Researcher: The target is coenzyme PQQ synthesis protein D (PqqD) from Actinomycetes, and the binder is a nanobody.

Target: MTFALSPDVSITDVGDGMVLLDERGGRYFQLNETGALVLRRVLAGVAVDAVVAELRDRHPDAAGRVADDVSGIIDSLCAAEVVVR

Starting nanobody: QVQLQESGGGLVQAGGSLRLSCAASGSISGLLKVDWDRQAPGKQRELVATILNPNMLAYADSVKGRFTISRDNAKNTVYLQMNSLKPEDTAVYYCNAASRTSGPRSDNYWGQGTQVTVSS

Backbone model:
Amino acid sequence: MTFALSPDVSITDVGDGMVLLDERGGRYFQLNETGALVLRRVLAGVAVDAVVAELRDRHPDAAGRVADDVSGIIDSLCAAEVVVR
Amino acid sequence: QVQLQESGGGLVQAGGSLRLSCAASGSISGLLKVDWDRQAPGKQRELVATILNPNMLAYADSVKGRFTISRDNAKNTVYLQMNSLKPEDTAVYYCNAASRTSGPRSDNYWGQGTQVTVSS
């Protein structure tokens, strides 16, 4: 599954996270470190399962909720038309 | 079935602050996201803020840097902290929630709304 950033969306790195500006929709999005990591990986073509595995390694105490968090971040980005798959 | 109830609205002077609460009754374990919308007199309802989880938040450009959405899972409550309020923020504020499989936002669970009035 391949994801691409929508044409009118720009990314600004902010600390370990990022801000996305959707100029067409007049909205902005704040992603923390985890959200930003997910977005960077999927835009680079990394498989979602591999992103989940990476985050489980980084956060073993949260491993049980990582898959849902990753799926939720991706679904929200797609529903907001910030990314397309 | 989930029921949502907004509270915390009221009259405030420009520059002031309010915190809105959206309390859920019933089970929210299947909810994917919670939105705050607002509707000013004579205007279309607009999406103001979204929280899926602490990893991703969304805001309308018109509230940039002034509003913060948050969630307290232990209380089944979502908050909207509104700072530096302006008269143009005057509206009825609604919370609404979607499950993982929700269709259009009209099918979300919607609260009754709470009035926010910002005087100049």
């Amino acid at each position: 599954m391949t994801f691409a950033l929508s044409p009118d969306v720009s990314i600004t790195d902010v600390g370990d996270g990022m801000v996305l500006l959707d100029e067409r929709g007049g909205r902005y999005f704040q992603l923390n470190e985890t959200g930003a990591l997910v977005l960077r990986r999927v835009l680079a073509g990394v498989a979602v399962d591999a992103v989940v595995a990476e985050l489980r390694d980084r956060h073993p105490d949260a491993a049980g909720r990582v898959a849902d968090d990753v799926s939720g971040i991706i679904d929200s980005l797609c529903a907001a038309e910030v990314v397309v798959r | 079935q989930v029921q949502l109830q907004e509270s915390g609205g009221g009259l405030v002077q420009a520059g002031g602050s309010l915190r809105l609460s959206c309390a859920a009754s019933g089970s929210i374990s299947g909810l994917l996201k919670v939105d705050w919308d607002r509707q000013a007199p004579g205007k279309q309802r607009e999406l103001v803020a979204t929280i899926l989880n602490p990893n991703m938040l969304a805001y309308a450009d018109s509230v940039k840097g002034r509003f913060t959405i948050s969630r307290d899972n232990a209380k089944n409550t979502v908050y909207l902290q509104m700072n530096s309020l302006k008269p143009e923020d005057t509206a009825v504020y609604y919370c609404n929630a979607a499950s993982r499989t929700s269709g259009p936002r009209s099918d979300n669970y919607w609260g009754q709304g709470t009035q926010v009035t910002v005087s100049s």

Numbering runs sequentially along each chain. Where is the site?

Modeller: At an exposed target strand and its neighbouring helices. The nanobody's CDR2 and adjoining framework run alongside the strand, making backbone hydrogen bonds to target G26, Y28, Q30 and N32. Every structure and binding outcome here is computed, not measured.

Researcher: The first round makes P54→Y and M56→R in CDR2. P54's backbone bonds to target N32, and M56 lies against target F29, L31, S76 and L77. Which binds more tightly, variant or starting design?

Modeller: The starting design is predicted to, by far, and it stays. The variant has no reliable placement. Arginine may suit that greasy patch poorly, though losing proline's rigidity could also matter.

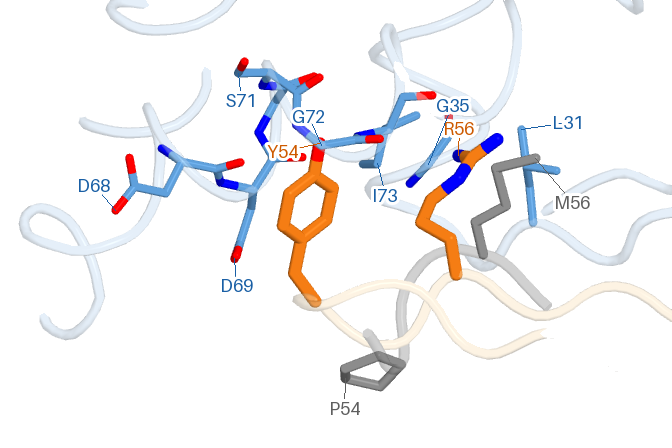
P54→Y and M56→R overlaid on the earlier pose near target L31 and I73, with old side chains gray, new ones orange and target residues blue. Dashes in these pictures mark polar contacts in a single prediction; the text goes by what most predictions agree on, which may be fewer bonds.

Researcher: Next, L52→V and L57→V. L52 grazes target G72 and S76, while L57 pairs its backbone with target Q30. What affinity change is expected?

Modeller: An increase, so this becomes the working design. V52 settles against G72, and V57 adds packing on Q30. Nanobody M56 trades target F29 and S76 for I73, and nanobody L32 reaches target D68. Valine favors strand conformations, which may help, but neither substitution earns separate credit.

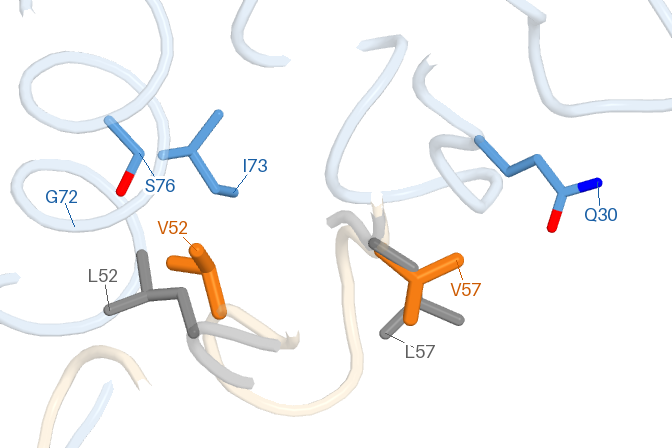
L52→V and L57→V beside target Q30, G72 and S76.

Researcher: A58 rests on target F29, and Y59 backbone-pairs with and leans on target Y28. With budget only for improvements, does A58→L plus Y59→V qualify?

Modeller: It doesn't; predicted binding falls sharply, and the docking is uncertain. Leucine might crowd F29, while valine would cover less of Y28.

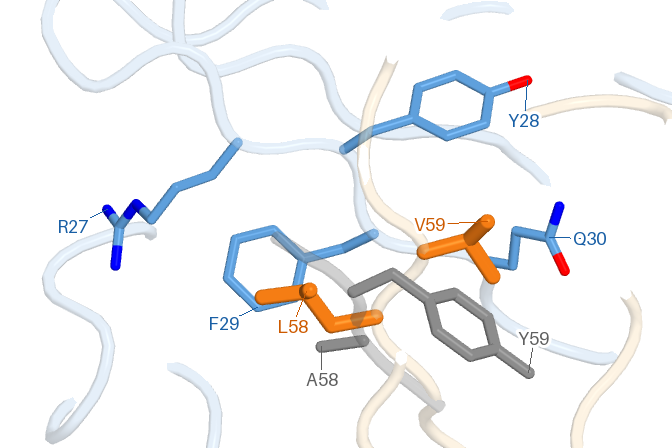
A58→L and Y59→V along target Y28 and F29.

Researcher: N55 bonds to target N32 through backbone and side chain, and touches T34 and I73. V57 sits against target Q30. Do N55→S and V57→Y weaken or strengthen binding?

Modeller: They weaken it greatly in the prediction, leaving no dependable complex. Serine may be too short to replace asparagine's bond, or tyrosine too bulky.

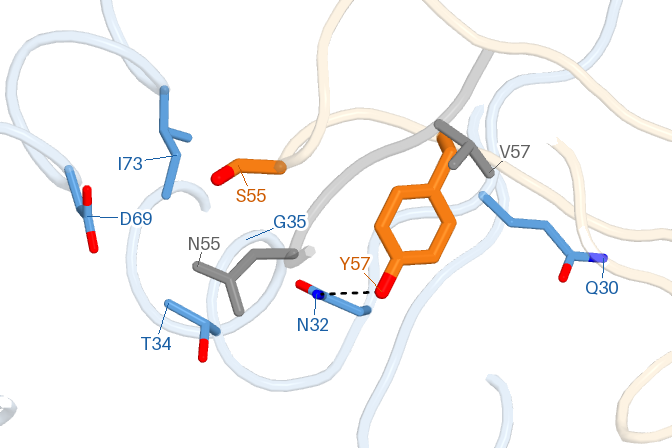
N55→S and V57→Y near target Q30, N32 and T34.

Researcher: Back at the residues facing target F29 and Y28, do A58→R and Y59→K improve binding?

Modeller: No, modelled binding is much worse, without a trustworthy arrangement. Two positive charges near target R27 could be unfavorable.

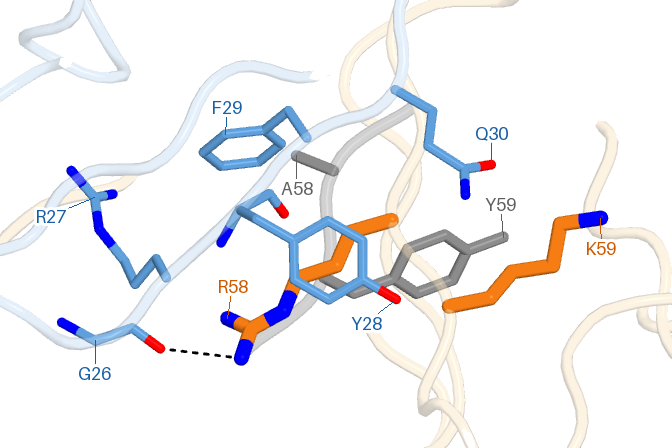
A58→R and Y59→K near target R27, Y28 and F29.

Researcher: N53 touches target D69, and T101 in CDR3 touches target D75. Would N53→S with T101→I be a stronger or weaker candidate?

Modeller: Far weaker, the prediction suggests, and its position is unresolved. Both alter polar neighbours of target aspartates, but those contacts hardly explain so large a loss.

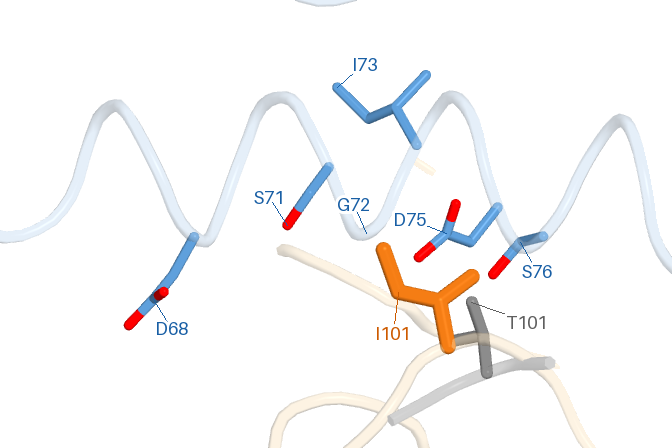
T101→I overlaid on the earlier pose near target D75.

Researcher: Now N53→Y and P54→N, replacing the neighbour of target D69 and the proline. Which binds more tightly, variant or working design?

Modeller: The working design, by a wide predicted margin. The variant finds no convincing fit, perhaps because proline helps shape the CDR2 turn or because tyrosine crowds the helix.

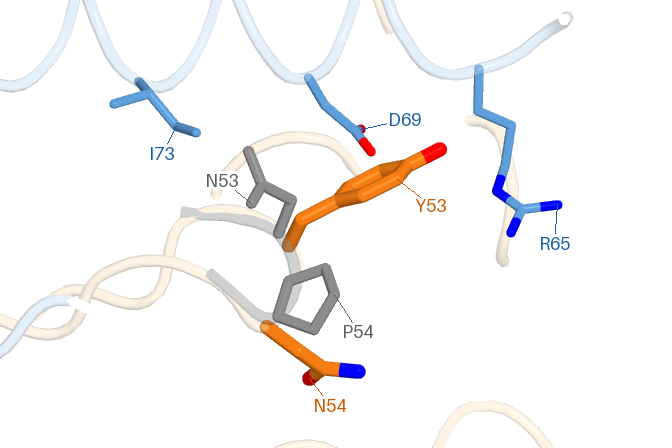
N53→Y and P54→N near target D69 and I73.

Researcher: V57→I and Y59→K change the partners of target Q30 and Y28. What should happen to affinity?

Modeller: A large predicted decrease, with no credible pose. Isoleucine is a modest change, so I suspect the lost aromatic ring, though the pair can't establish that.

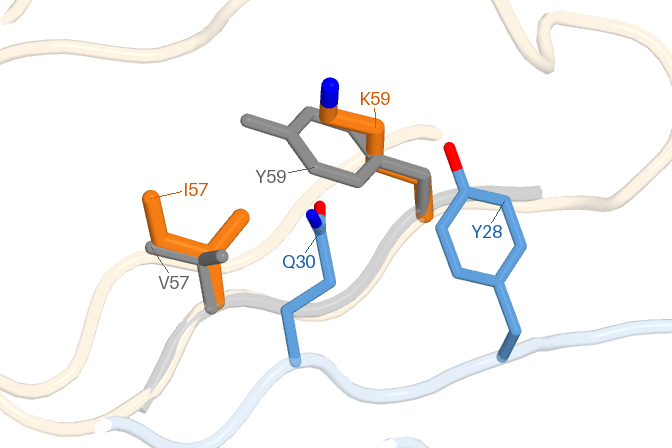
V57→I and Y59→K opposite target Y28 and Q30.

Researcher: S29 in CDR1 makes a backbone hydrogen bond to target R65, and A58 contacts target F29. Is S29→N with A58→N worth funding?

Modeller: No; expected binding drops steeply, and the placement is doubtful. Position 58 may have little room beyond a methyl group, although it never changes alone.

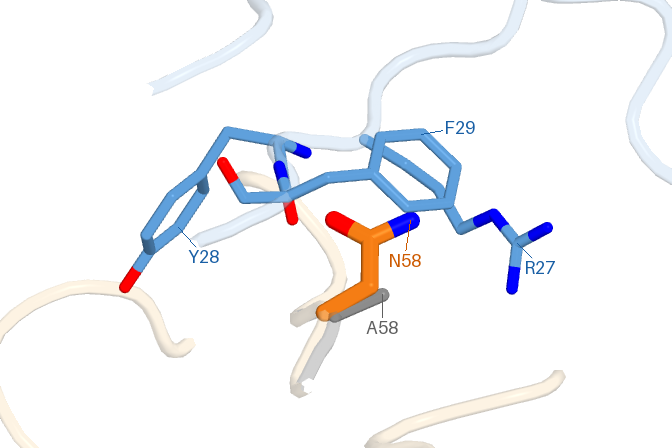
A58→N overlaid on the earlier pose beside target R27 and F29.

Researcher: N55→D alone alters the side chain bonded to target N32. Does it weaken or strengthen binding?

Modeller: Predicted binding weakens severely, and no clear binding mode remains. Aspartate has nearly the same shape, but lacks the amide's hydrogen-bond donor and brings a negative charge near target D69. Either could be responsible.

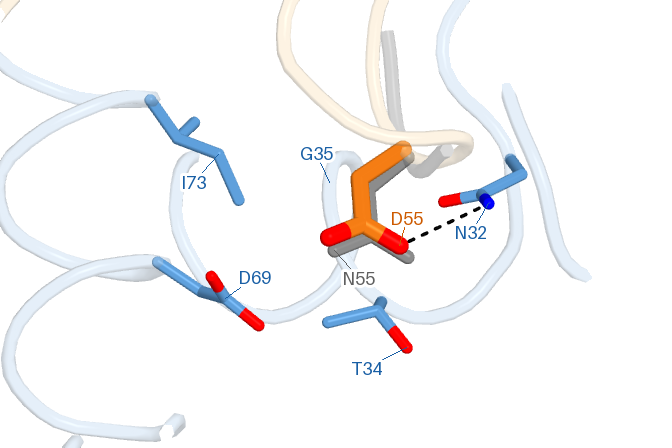
N55→D near target N32, T34 and D69.

Researcher: N53 adjoins target D69, and M56 currently contacts target L31, I73 and L77. Do N53→S and M56→L improve things?

Modeller: No, computed binding is far worse, and the complex is poorly defined. Branched leucine may fit less well than flexible methionine, but N53→S also appears in an earlier losing pair.

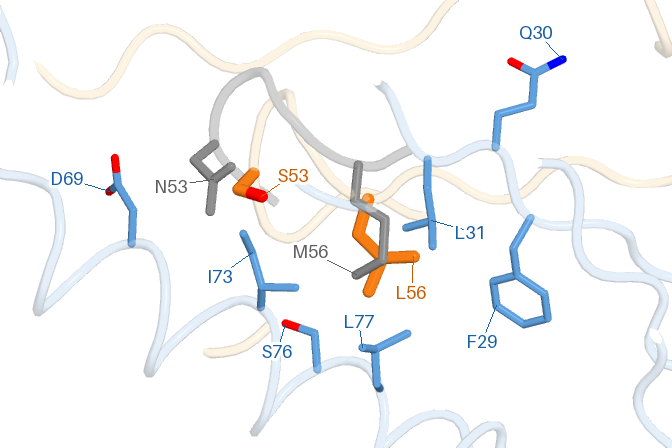
N53→S and M56→L near target L31, D69, I73 and L77.

Researcher: V52 lies on target G72, and Y59 on target Y28. Would V52→L with Y59→R be stronger or weaker?

Modeller: Much weaker, it seems from the model, which cannot place it reliably. The starting design accommodates L52, so suspicion falls more on replacing Y59.

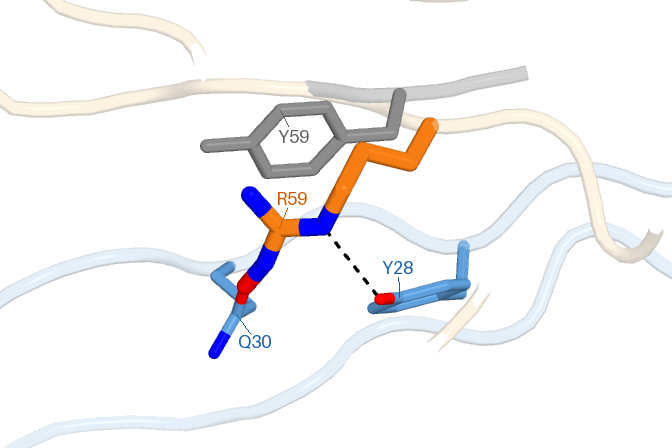
Y59→R beside target Y28 and Q30.

Researcher: V57→F changes only the residue against target Q30. Which binds more tightly now?

Modeller: The working design is heavily favored in the prediction, and the variant's docking is uncertain. Backbone pairing needs no particular side chain, so the ring itself probably fits badly here.

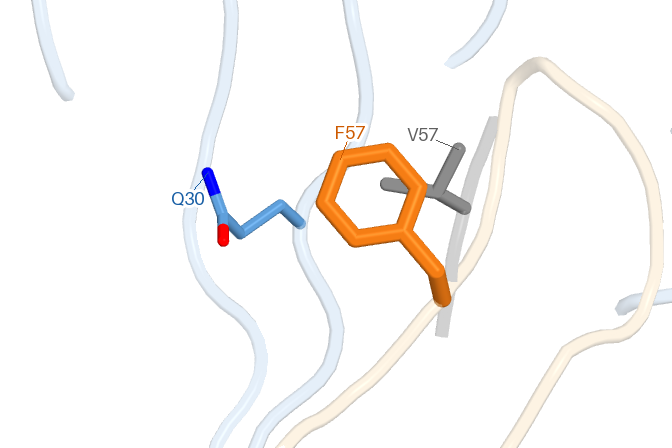
V57→F next to target Q30.

Researcher: V52→Y replaces the valine touching target G72. What affinity change is expected?

Modeller: A large increase, making this the working design. Y52 packs against target F29, S76 and A80 and hydrogen-bonds to R27. The ring apparently bridges strand and helix, a span valine cannot cover.

Around it, nanobody N53 gains a bond to target S76, nanobody L32 moves from target D68 to A79, and M56 exchanges target I73 for F29. V57 loses its packing on target Q30.

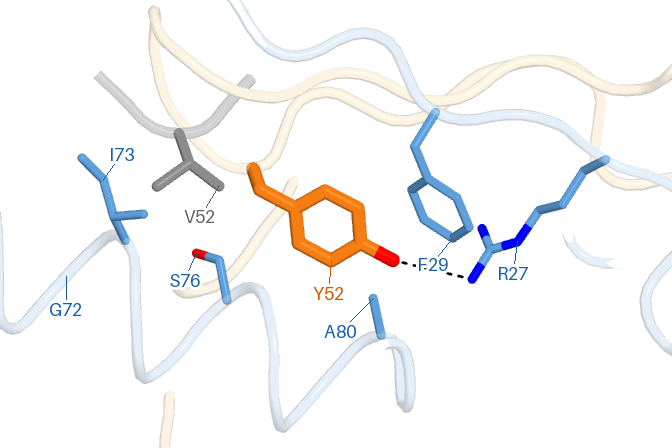
V52→Y among target R27, F29, S76 and A80.

Researcher: Y52→F and N53→V alter the side chains now bonded to target R27 and S76. Do they qualify for the budget?

Modeller: They don't; predicted binding goes down. F52 keeps the ring's packing and V53 touches target I73, but both hydrogen bonds vanish, and nanobody N55 leaves target T34. The polar groups probably contribute, though their shares can't be separated.

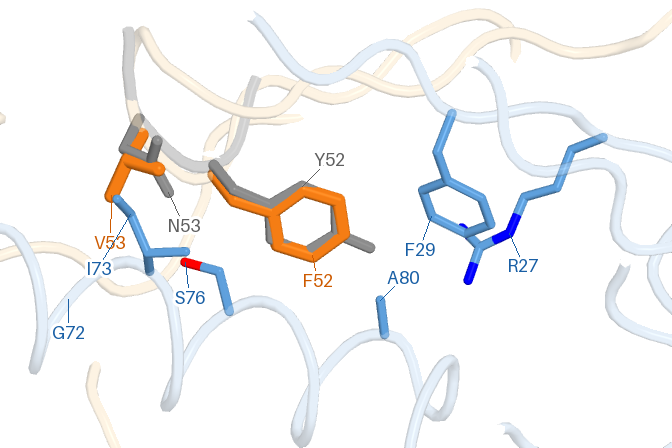
Y52→F and N53→V near target R27, I73 and S76.

Researcher: Y59 currently lies against both target Y28 and Q30. Does Y59→D weaken or strengthen binding?

Modeller: It weakens modelled binding greatly. D59 retains the backbone pairing but loses the packing, and nanobody G65 loses its bond to target Y28. New contacts from nanobody L47 and T50 to target R27, and V57 to Q30, don't compensate. The ring's broad surface seems to matter.

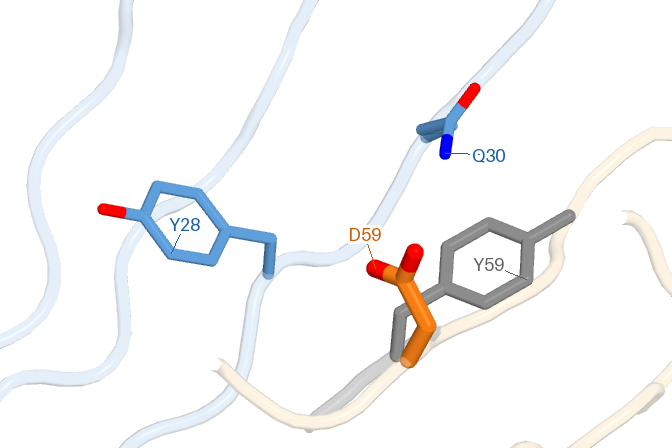
Y59→D opposite target Y28 and Q30.

Researcher: N55→K replaces the amide bonded to target N32. Does that improve binding?

Modeller: No, it is predicted to be worse. K55 preserves the backbone bond and the packing on target N32, T34 and I73, but not the side-chain bond. Nanobody Y52 and N53 also lose their bonds to target R27 and S76. With either charge unfavorable, asparagine's neutral amide looks best suited.

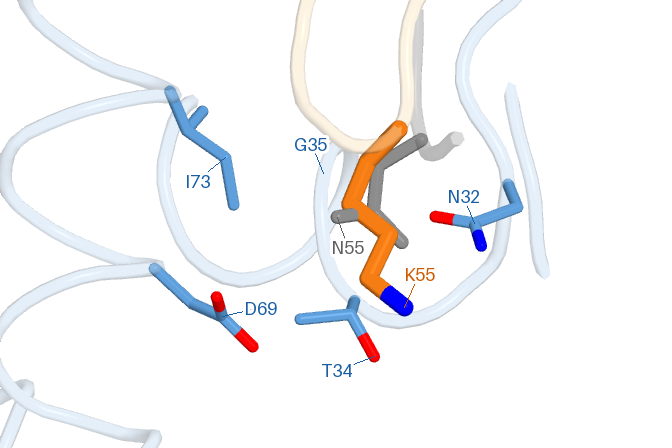
N55→K near target N32, T34 and I73.

Researcher: L32 in CDR1 touches target A79, and Y59 covers target Y28 and Q30. Would L32→T with Y59→R be a stronger or weaker candidate?

Modeller: Far weaker, by prediction. T32 makes no lasting contact. R59 keeps its backbone pairing and packing on Y28 and hydrogen-bonds to Y28 and Q30, but no longer packs on Q30. Those added bonds apparently cannot offset losing the ring, the leucine, or both.

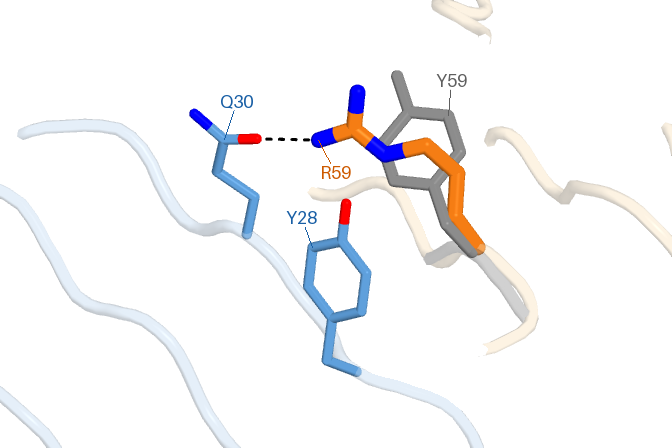
Y59→R beside target Y28 and Q30.

Researcher: Which design comes out best overall?

Modeller: The one with Y52 and V57 in place of the starting leucines. It is predicted to bind far better than the start, with a confidently modelled interface.

Final nanobody: QVQLQESGGGLVQAGGSLRLSCAASGSISGLLKVDWDRQAPGKQRELVATIYNPNMVAYADSVKGRFTISRDNAKNTVYLQMNSLKPEDTAVYYCNAASRTSGPRSDNYWGQGTQVTVSS

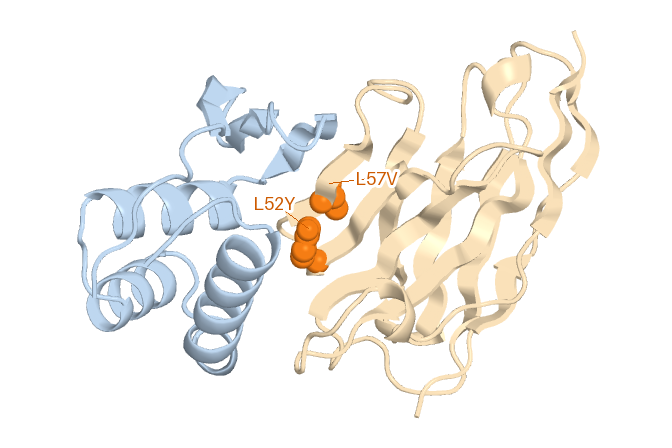
The whole final complex, with the target pale blue, the nanobody pale orange and the changed side chains as orange spheres.

Researcher: So what does this target want from a binder?

Modeller: The predictions favor backbone pairing from nanobody N55, V57, Y59 and D61 to target N32, Q30, Y28 and G26. They favor tyrosine at 52 to bridge strand and helix and bond to target R27, tyrosine at 59 to cover target Y28 and Q30, and asparagine at 55 for target N32.

Less certainly, since these only change in pairs, they favor keeping N53 for target S76, P54 in the turn, flexible hydrophobic M56 against target F29, L31 and L77, and small A58 against F29. They argue against charge at 55, an aromatic ring at 57, and giving up the ring at 59.